Interviewer: The target is D,D-heptose 1,7-bisphosphate phosphatase from Bacillota: MTTPNIRNVPTQAVFIDRDGTIGGSDKIEYPGEMQLFDGVAESISTLSQHGFKLFGFTNQPGITAGHSTVEAFQQEMKHFGIEHTYVCPHPAHEQCKCRKPRPDMLIQAAEDHQLKLEQCIVIGDRWSDMVAARAAGCLCALVMTGAGMRAMEEDRFRWDTMEADYVATDFNDAVKWIVQRRVQPMQE

The starting binder is a nanobody: QVQLQESGGGLVQPGGSLRLSCAASGFNFSDEFMYWVRQAPEKGLEWVSTILYVGGRTYYKDSVKGRFTVSRDNAKNTLYLQMNSLKPEDAAQYYCATFLFIGDDANQYRGQGTQVTVSS

Computed backbone of the complex, before any changes:
Amino acid sequence: MTTPNIRNVPTQAVFIDRDGTIGGSDKIEYPGEMQLFDGVAESISTLSQHGFKLFGFTNQPGITAGHSTVEAFQQEMKHFGIEHTYVCPHPAHEQCKCRKPRPDMLIQAAEDHQLKLEQCIVIGDRWSDMVAARAAGCLCALVMTGAGMRAMEEDRFRWDTMEADYVATDFNDAVKWIVQRRVQPMQE
Amino acid sequence: QVQLQESGGGLVQPGGSLRLSCAASGFNFSDEFMYWVRQAPEKGLEWVSTILYVGGRTYYKDSVKGRFTVSRDNAKNTLYLQMNSLKPEDAAQYYCATFLFIGDDANQYRGQGTQVTVSS
């Protein structure tokens, strides 16, 4: 018998990865090109209706190469119902301080919005989302869309000292899990 | 070779103190964030504290805030966790961890852990 850890802690915020999690694929599609997966718009609305603060957090290395802008990604995410998005514009070889799996974007959001990171949940499709979440003390859900299968297979070694708190079939399933946690009483 | 070695665990009574150390080698310690996680029997890994780079900001799980202090000595490549006012719920295997870019790849590293036992 396997029972996931369902410790009921109040949730303040949900951090939502973009590519492969809410739409598109595990490859970067720039604003104007990405379509949301079926049901995602409704699931984002559901999170908002339950009073969660919603943040995007995304690695977008094409920005430094001139393919898009931070503002374009932020505006797109607002149109999806995600008010503020943290964007790392750097390619991996620059070894910046903001790129996932570093936790810096999550920590910055917590400072900006006075969040308790252990009361935040990260939803993503990549090993780097899971590592960033754990390093910041967040709960995390891995979706099997996008790169999710790769995170559990080819990339498992990159985060093999960790496990996701929930492995969801897709974003909509992750949202159901988050909402279900909210309705159960918190233990003292 | 990248290595993280925790030490300083042991048996302590409730209310007591322990200081954990994590000796790091094989990478540029001062450039990397470091964190502590713990695992109690039959539970998953639980984040405890994070310290960013040199002079970096520190962050704590609410249940340890005010009792635990994370710090680092970059000259000694050593991460510390000062644990005061220990409670039975703090009993766990404690691990230090970091994340390193090696080429274009990135990998998480953690040590073997050190056991903290708090007798009731």

How does it sit, numbering each chain sequentially?

Designer: All structures and outcomes here are computed, with no measurements behind them. In CDR1, Glu32 pairs with target Arg102, and Phe33 rests on target Arg102, Pro103 and Ala135. CDR2 meets target Asp104, Ile107 and Glu111. In CDR3, Phe99 covers a nonpolar patch formed by target Pro101, Trp127 and Val131.

Interviewer: Each step changes the best binder so far, the template. Are Asp31 to Tyr and Phe33 to Tyr worth making?

Designer: Probably not; binding is predicted to fall. Asp31 has a backbone hydrogen bond to target Lys97, and Phe33 a largely nonpolar seat. The variant has no reliable pose, so neither tyrosine can be singled out.

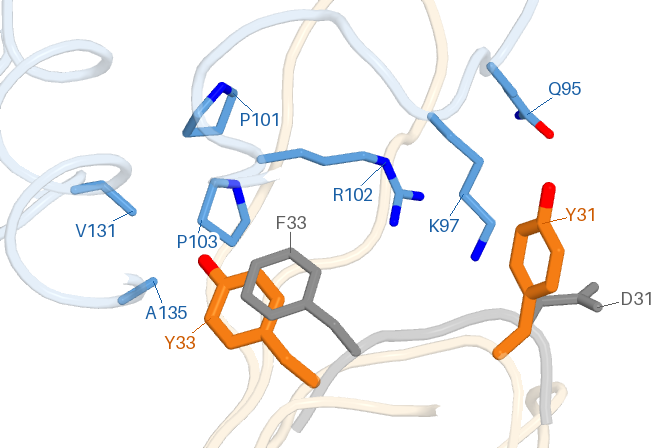
Binder Asp31 to Tyr and Phe33 to Tyr near target Lys97 and Pro103, with old side chains gray, new ones orange and target residues blue. Here and below, any dashes link polar atoms that lie close in one sampled model; the text counts only contacts that most of the models share.

Interviewer: Any binding penalty from Phe99 to Tyr and Asp104 to Ala in CDR3?

Designer: None; a gain is predicted, and this becomes the template. Tyr99 keeps a ring against target Trp127 and Val131 and adds a hydrogen bond to target Arg158's backbone. Binder residue 104 only grazes the target either way. Framework Val37 and Trp47 also gain contact with target Thr161, though neither change can claim the credit alone.

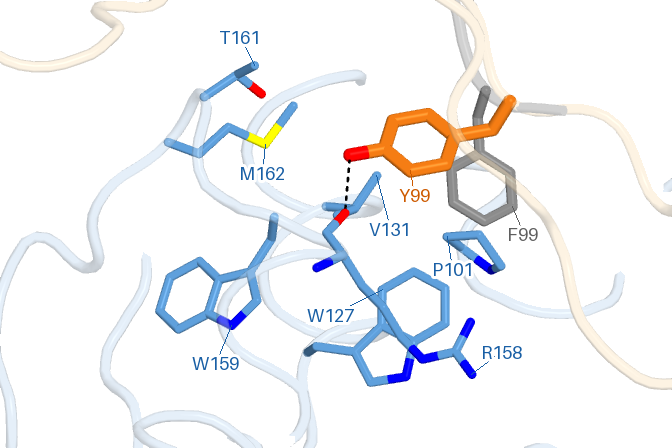
Binder Phe99 to Tyr near target Trp127, Val131 and Arg158.

Interviewer: Is the effect of Tyr99 to Ile with Phe101 to Gln positive, negative or null?

Designer: Strongly negative for predicted affinity. Ile99 loses target Trp127 and Arg158. Gln101 bonds to target Ala92's backbone but gives up the ring's packing against target Arg99, Pro101 and Arg102.

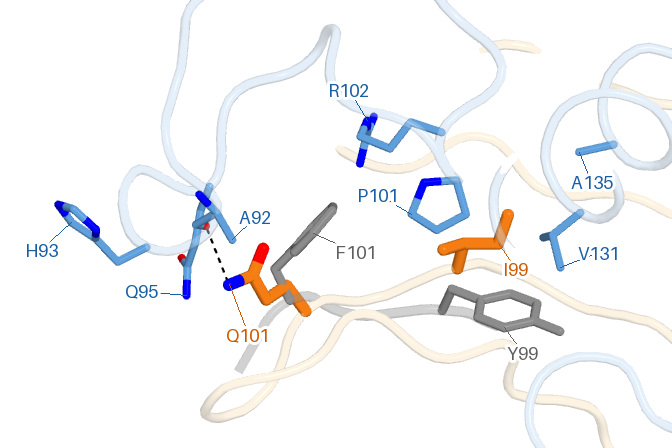
Binder Tyr99 to Ile and Phe101 to Gln near target Ala92, Pro101 and Val131.

Interviewer: Would Phe33 to Glu with Asp105 to Met be worthwhile?

Designer: Probably not; predicted binding falls sharply, and no dependable pose emerges. Putting a charge against nonpolar target Pro103 and Ala135 may be costly, as may removing Asp105's salt bridge to target Arg158.

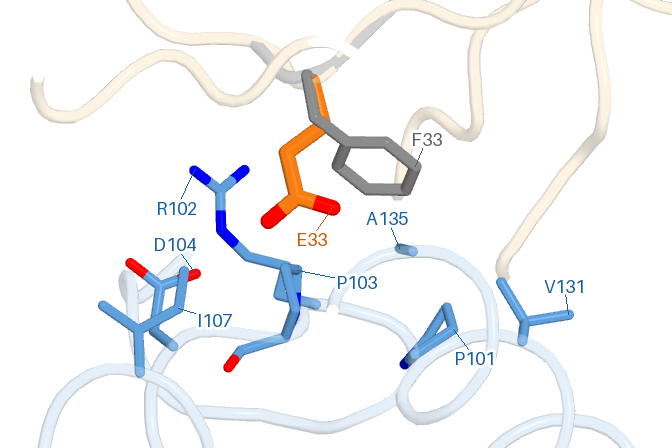
Binder Phe33 to Glu, overlaid on the template's pose, near target Pro103 and Ala135.

Interviewer: Any penalty from Tyr35 to Lys and Phe101 to Leu?

Designer: Yes, a large predicted one. In the template, CDR1's Tyr35 leans on target Met162, while Phe101 spreads across a target loop. Lysine may suit that methionine poorly, but the variant's placement is too uncertain to tell.

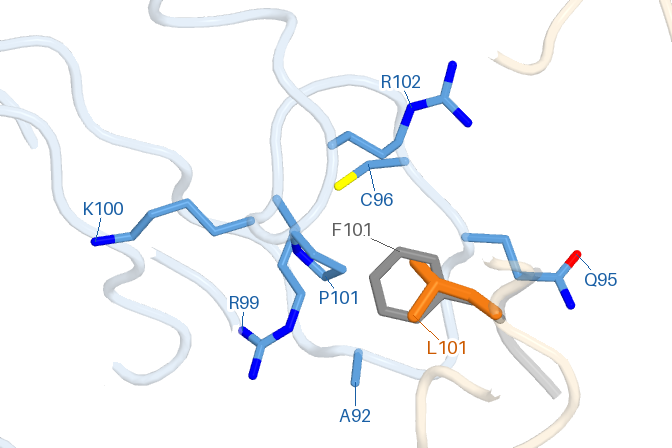
Binder Phe101 to Leu near target Gln95, Pro101 and Arg102.

Interviewer: Which way do Arg57 to Leu and Tyr59 to Arg, in CDR2, move affinity?

Designer: Steeply down, in the prediction, leaving no trustworthy pose. Arg57 only brushes the target, whereas Tyr59 lies over target Ala136 and Gly137 and bonds to the former's backbone. Losing that fit is a plausible cause.

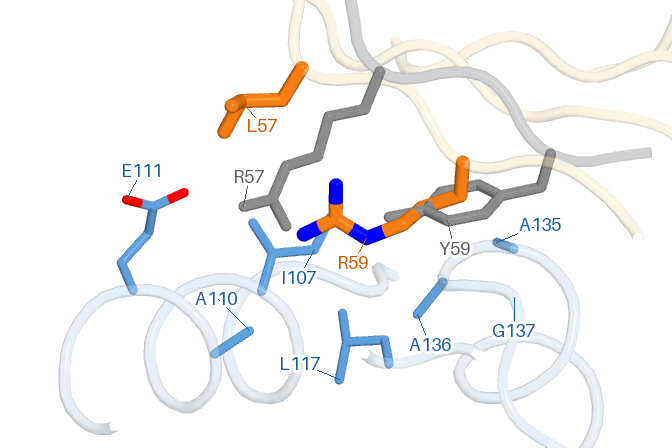
Binder Arg57 to Leu and Tyr59 to Arg near target Glu111, Ala136 and Gly137.

Interviewer: How about Leu52 to Phe with Gln108 to Tyr? Worth it?

Designer: Probably not; much weaker binding is expected. CDR2's Leu52 meets target Ile107, and CDR3's Gln108 hydrogen-bonds to target Asp160 and Thr161. Bulkier rings might crowd either site, though there is no settled pose to confirm it.

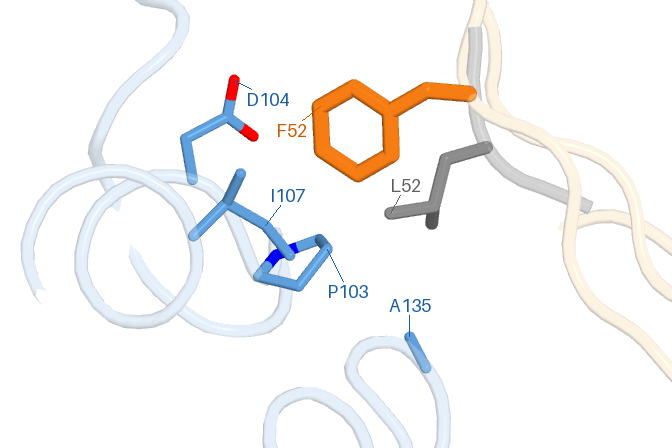
Binder Leu52 to Phe near target Pro103 and Ile107.

Interviewer: Do Tyr59 to Ile and Phe101 to Leu cost anything?

Designer: Yes, a penalty is predicted. Ile59 touches target Ile107 and Ala136 but has no hydroxyl for the backbone bond. Leu101 holds target Gln95 and releases the rest of that loop. Either loss could contribute.

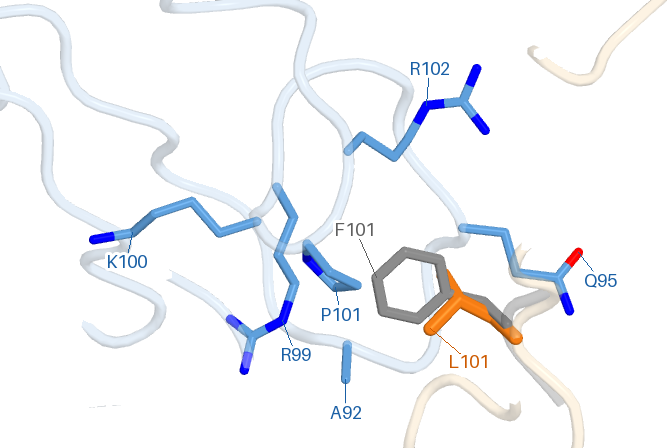
Binder Phe101 to Leu near target Ala92, Gln95 and Arg99.

Interviewer: Tyr35 to Trp with Phe101 to Asn: positive, negative or null?

Designer: Positive for computed affinity, so both enter the template. Trp35 trades target Met162 for Val131, Arg134 and Thr161. Asn101 keeps just target Gln95, as leucine does. The broader ring at 35 may be what helps, but its effect isn't isolated.

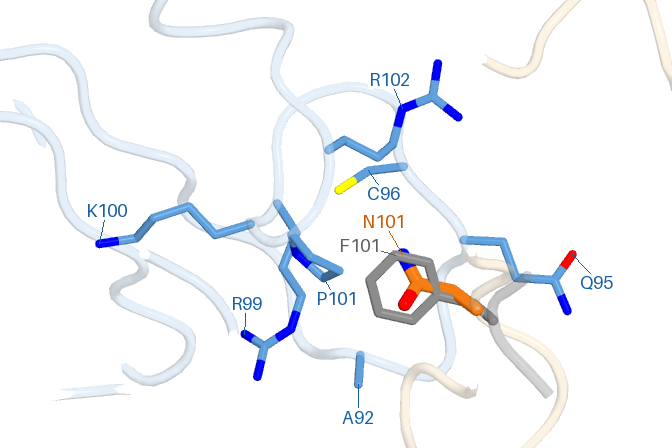
Binder Phe101 to Asn near target Gln95 and Pro101.

Interviewer: Are Thr50 to Arg and Tyr99 to Leu worth adopting?

Designer: Probably not; predicted binding drops heavily, with no credible pose. Small Thr50 in CDR2 sits against target Ala135, where arginine may not fit. Leucine also removes the ring facing target Trp127 and the hydroxyl available to target Arg158.

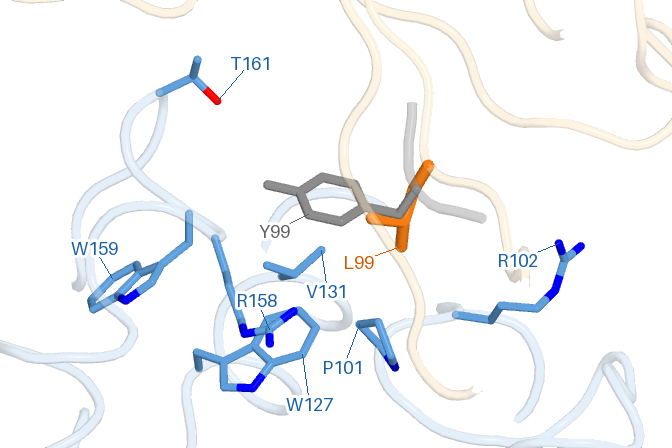
Binder Tyr99 to Leu near target Trp127, Val131 and Arg158.

Interviewer: Any penalty from reverting Tyr99 to Phe and Asn101 to Phe?

Designer: Yes, a heavy one is predicted. Phe101 reaches target Pro101 and Arg102, but the binder shifts. Phe99 retains only target Val131, and Asp31 loses its salt bridge to target Lys97. Phe101 is tolerated in earlier templates, so perhaps it combines poorly with Trp35.

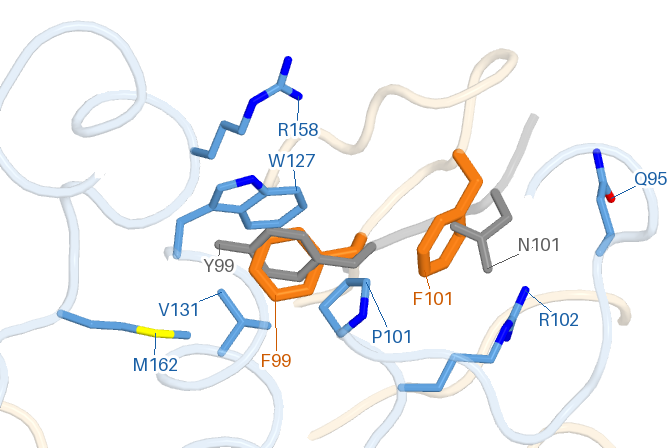
Binder Tyr99 to Phe and Asn101 to Phe near target Pro101, Arg102 and Val131.

Interviewer: What is the effect of Tyr99 to Gln alone?

Designer: Strongly negative for modelled binding, with the pose unresolved. Glutamine can form hydrogen bonds, but probably cannot replace an aromatic face against target Pro101, Trp127 and Val131.

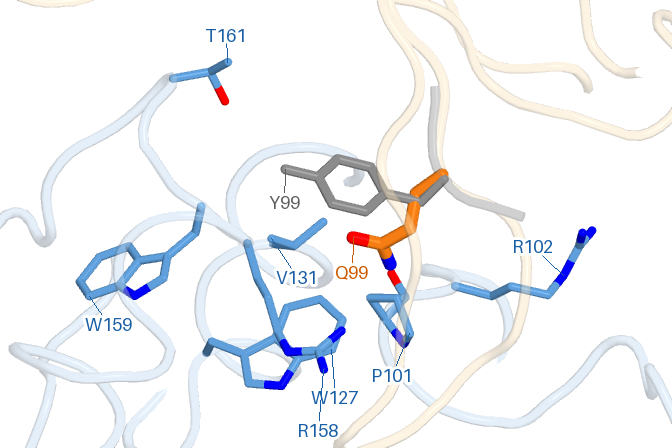
Binder Tyr99 to Gln, overlaid on the template's pose, near target Trp127 and Val131.

Interviewer: Is Phe33 to Val with Tyr99 to Phe worth it?

Designer: Probably, yes. A gain in binding is predicted, and this is the new template. Val33 keeps target Pro103 and Ala135 with less bulk. Phe99 nestles against target Trp127, Val131 and Met162, while binder Gln108 takes over bonding to target Arg158's backbone. The tyrosine hydroxyl seems dispensable in this setting.

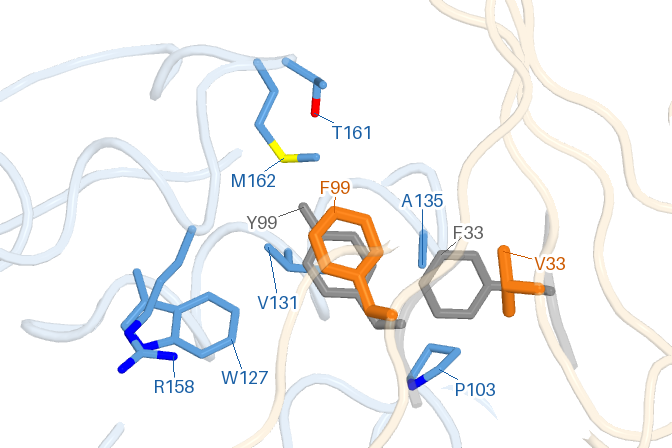
Binder Phe33 to Val and Tyr99 to Phe near target Pro103, Trp127 and Met162.

Interviewer: Does Arg57 to Pro carry a penalty?

Designer: None is predicted, and no bonus either, so the template keeps arginine. It merely skims target Ile107, Glu111 and Leu117, and proline makes no lasting contact, so there is apparently little to lose.

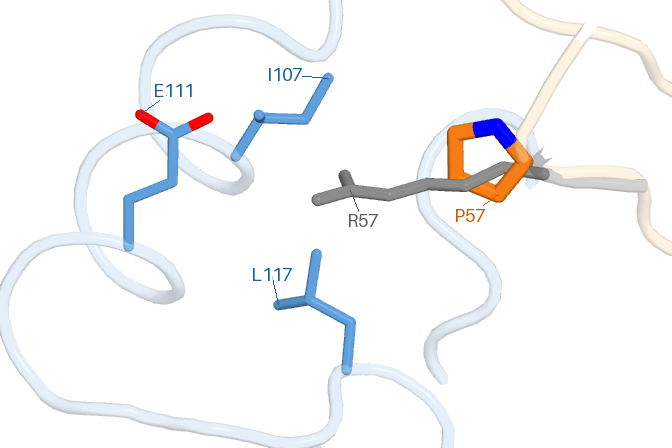
Binder Arg57 to Pro near target Ile107, Glu111 and Leu117.

Interviewer: Is Tyr53 to Asp, in CDR2, positive, negative or null?

Designer: Very negative for predicted affinity. Tyrosine hydrogen-bonds to target Asp104, while aspartate instead forms salt bridges with target Lys97 and Arg102. Those contacts alone don't explain the drop. Repulsion from target Asp104, or the cost of stripping water from a charge, might.

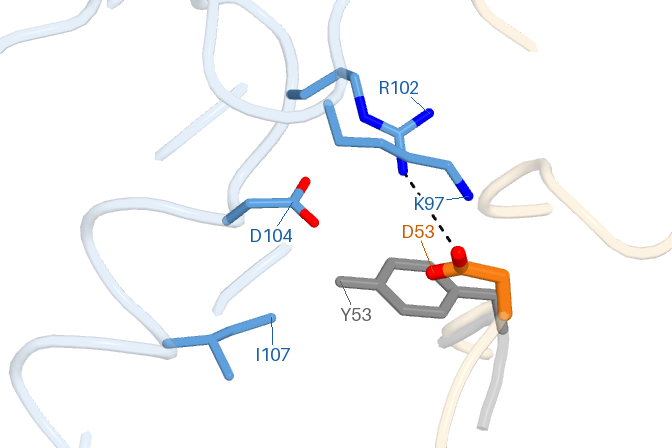
Binder Tyr53 to Asp near target Lys97, Arg102 and Asp104.

Interviewer: Would Asp31 to Ser and Asn101 to Ser pay off?

Designer: Probably not; binding is expected to weaken. Ser101 makes a backbone hydrogen bond to target Gln95, which Asn101 now scarcely reaches. However, neutral Ser31 forfeits the salt bridge to target Lys97, and Phe99 slips off target Trp127.

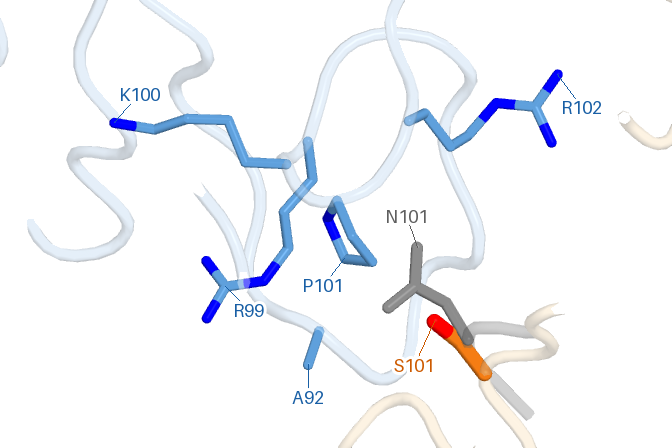
Binder Asn101 to Ser near target Ala92, Arg99 and Pro101.

Interviewer: Any cost to Trp35 to Gln with Gly103 to Lys?

Designer: Yes, a large one in predicted binding. Gln35 bonds to target Ala135's backbone but loses the ring's packing on target Arg134, Ala135 and Met162. In CDR3, Gly103 hardly meets the target, and lysine finds no steady partner. The binder also shifts, taking Val33 off target Pro103.

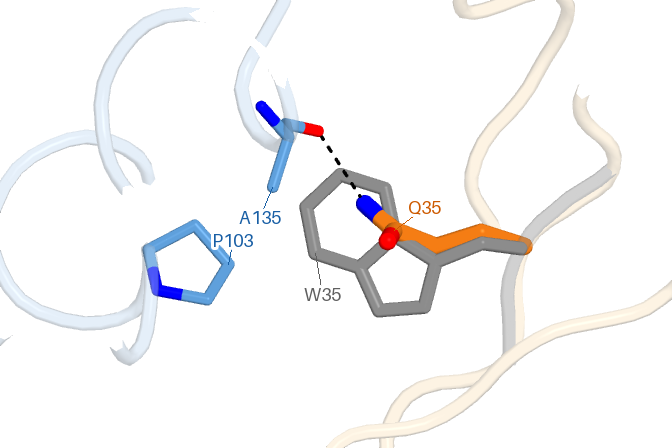
Binder Trp35 to Gln near target Pro103 and Ala135, with the old binder overlaid on the new pose.

Interviewer: And which way does Asn107 to Glu, in CDR3, move affinity?

Designer: Up, by prediction, and the change is kept. Asparagine's hydrogen bond to target Arg158 gives way to a glancing contact, and binder Ala106 loses target Trp127 and Arg158. The contacts don't account for the gain, though longer-range attraction to that arginine is possible.

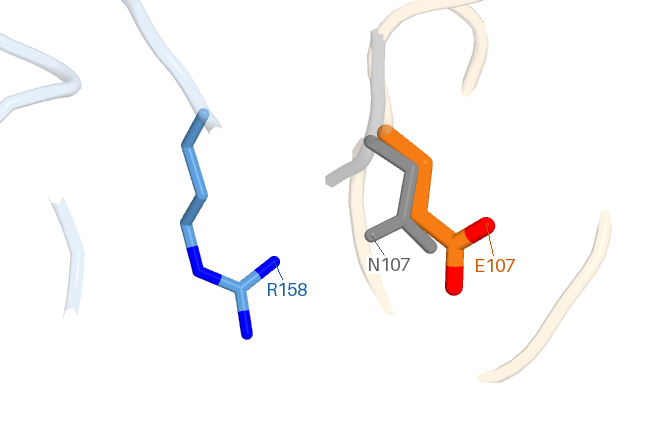
Binder Asn107 to Glu near target Arg158.

Interviewer: Which design is best overall?

Designer: The one carrying Phe33 to Val, Tyr35 to Trp, Phe101 to Asn, Asp104 to Ala and Asn107 to Glu. It is predicted to bind far better than the start, with a confidently modelled interface. Its sequence is: QVQLQESGGGLVQPGGSLRLSCAASGFNFSDEVMWWVRQAPEKGLEWVSTILYVGGRTYYKDSVKGRFTVSRDNAKNTLYLQMNSLKPEDAAQYYCATFLNIGADAEQYRGQGTQVTVSS

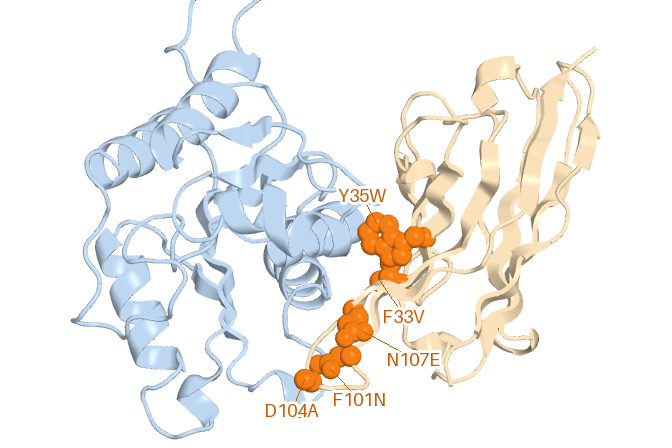
The final complex, with the target pale blue, the binder pale orange and side chains that differ from the start as orange spheres.

Interviewer: So what does this target want from a binder?

Designer: The predictions favor a nonpolar center with aromatic rings at binder positions 35 and 99, together covering target Trp127, Val131, Arg134, Ala135 and Met162. Beside them, modest hydrophobic side chains suffice: Val33 on target Pro103, and Leu52 on target Ile107. Framework Val37, Leu45 and Trp47 add support at target Thr161.

Around that center, they favor binder acids at 31 and 32 facing target Lys97 and Arg102, and tyrosines at 53 and 59 bonding to target Asp104 and Ala136. Binder Asp105 pairs with target Arg99, while Gln108 and Arg110 engage target Asp160. Binder position 101 can do without a ring, and 107 prefers Glu to Asn.

They argue against Gln at binder position 99 and Asp at 53, even with new salt bridges on offer. Less certainly, because those changes come in pairs, they discourage a charge at 33, extra bulk at 50 or 52, aliphatic side chains at 99, and removing the rings at 35 or 59.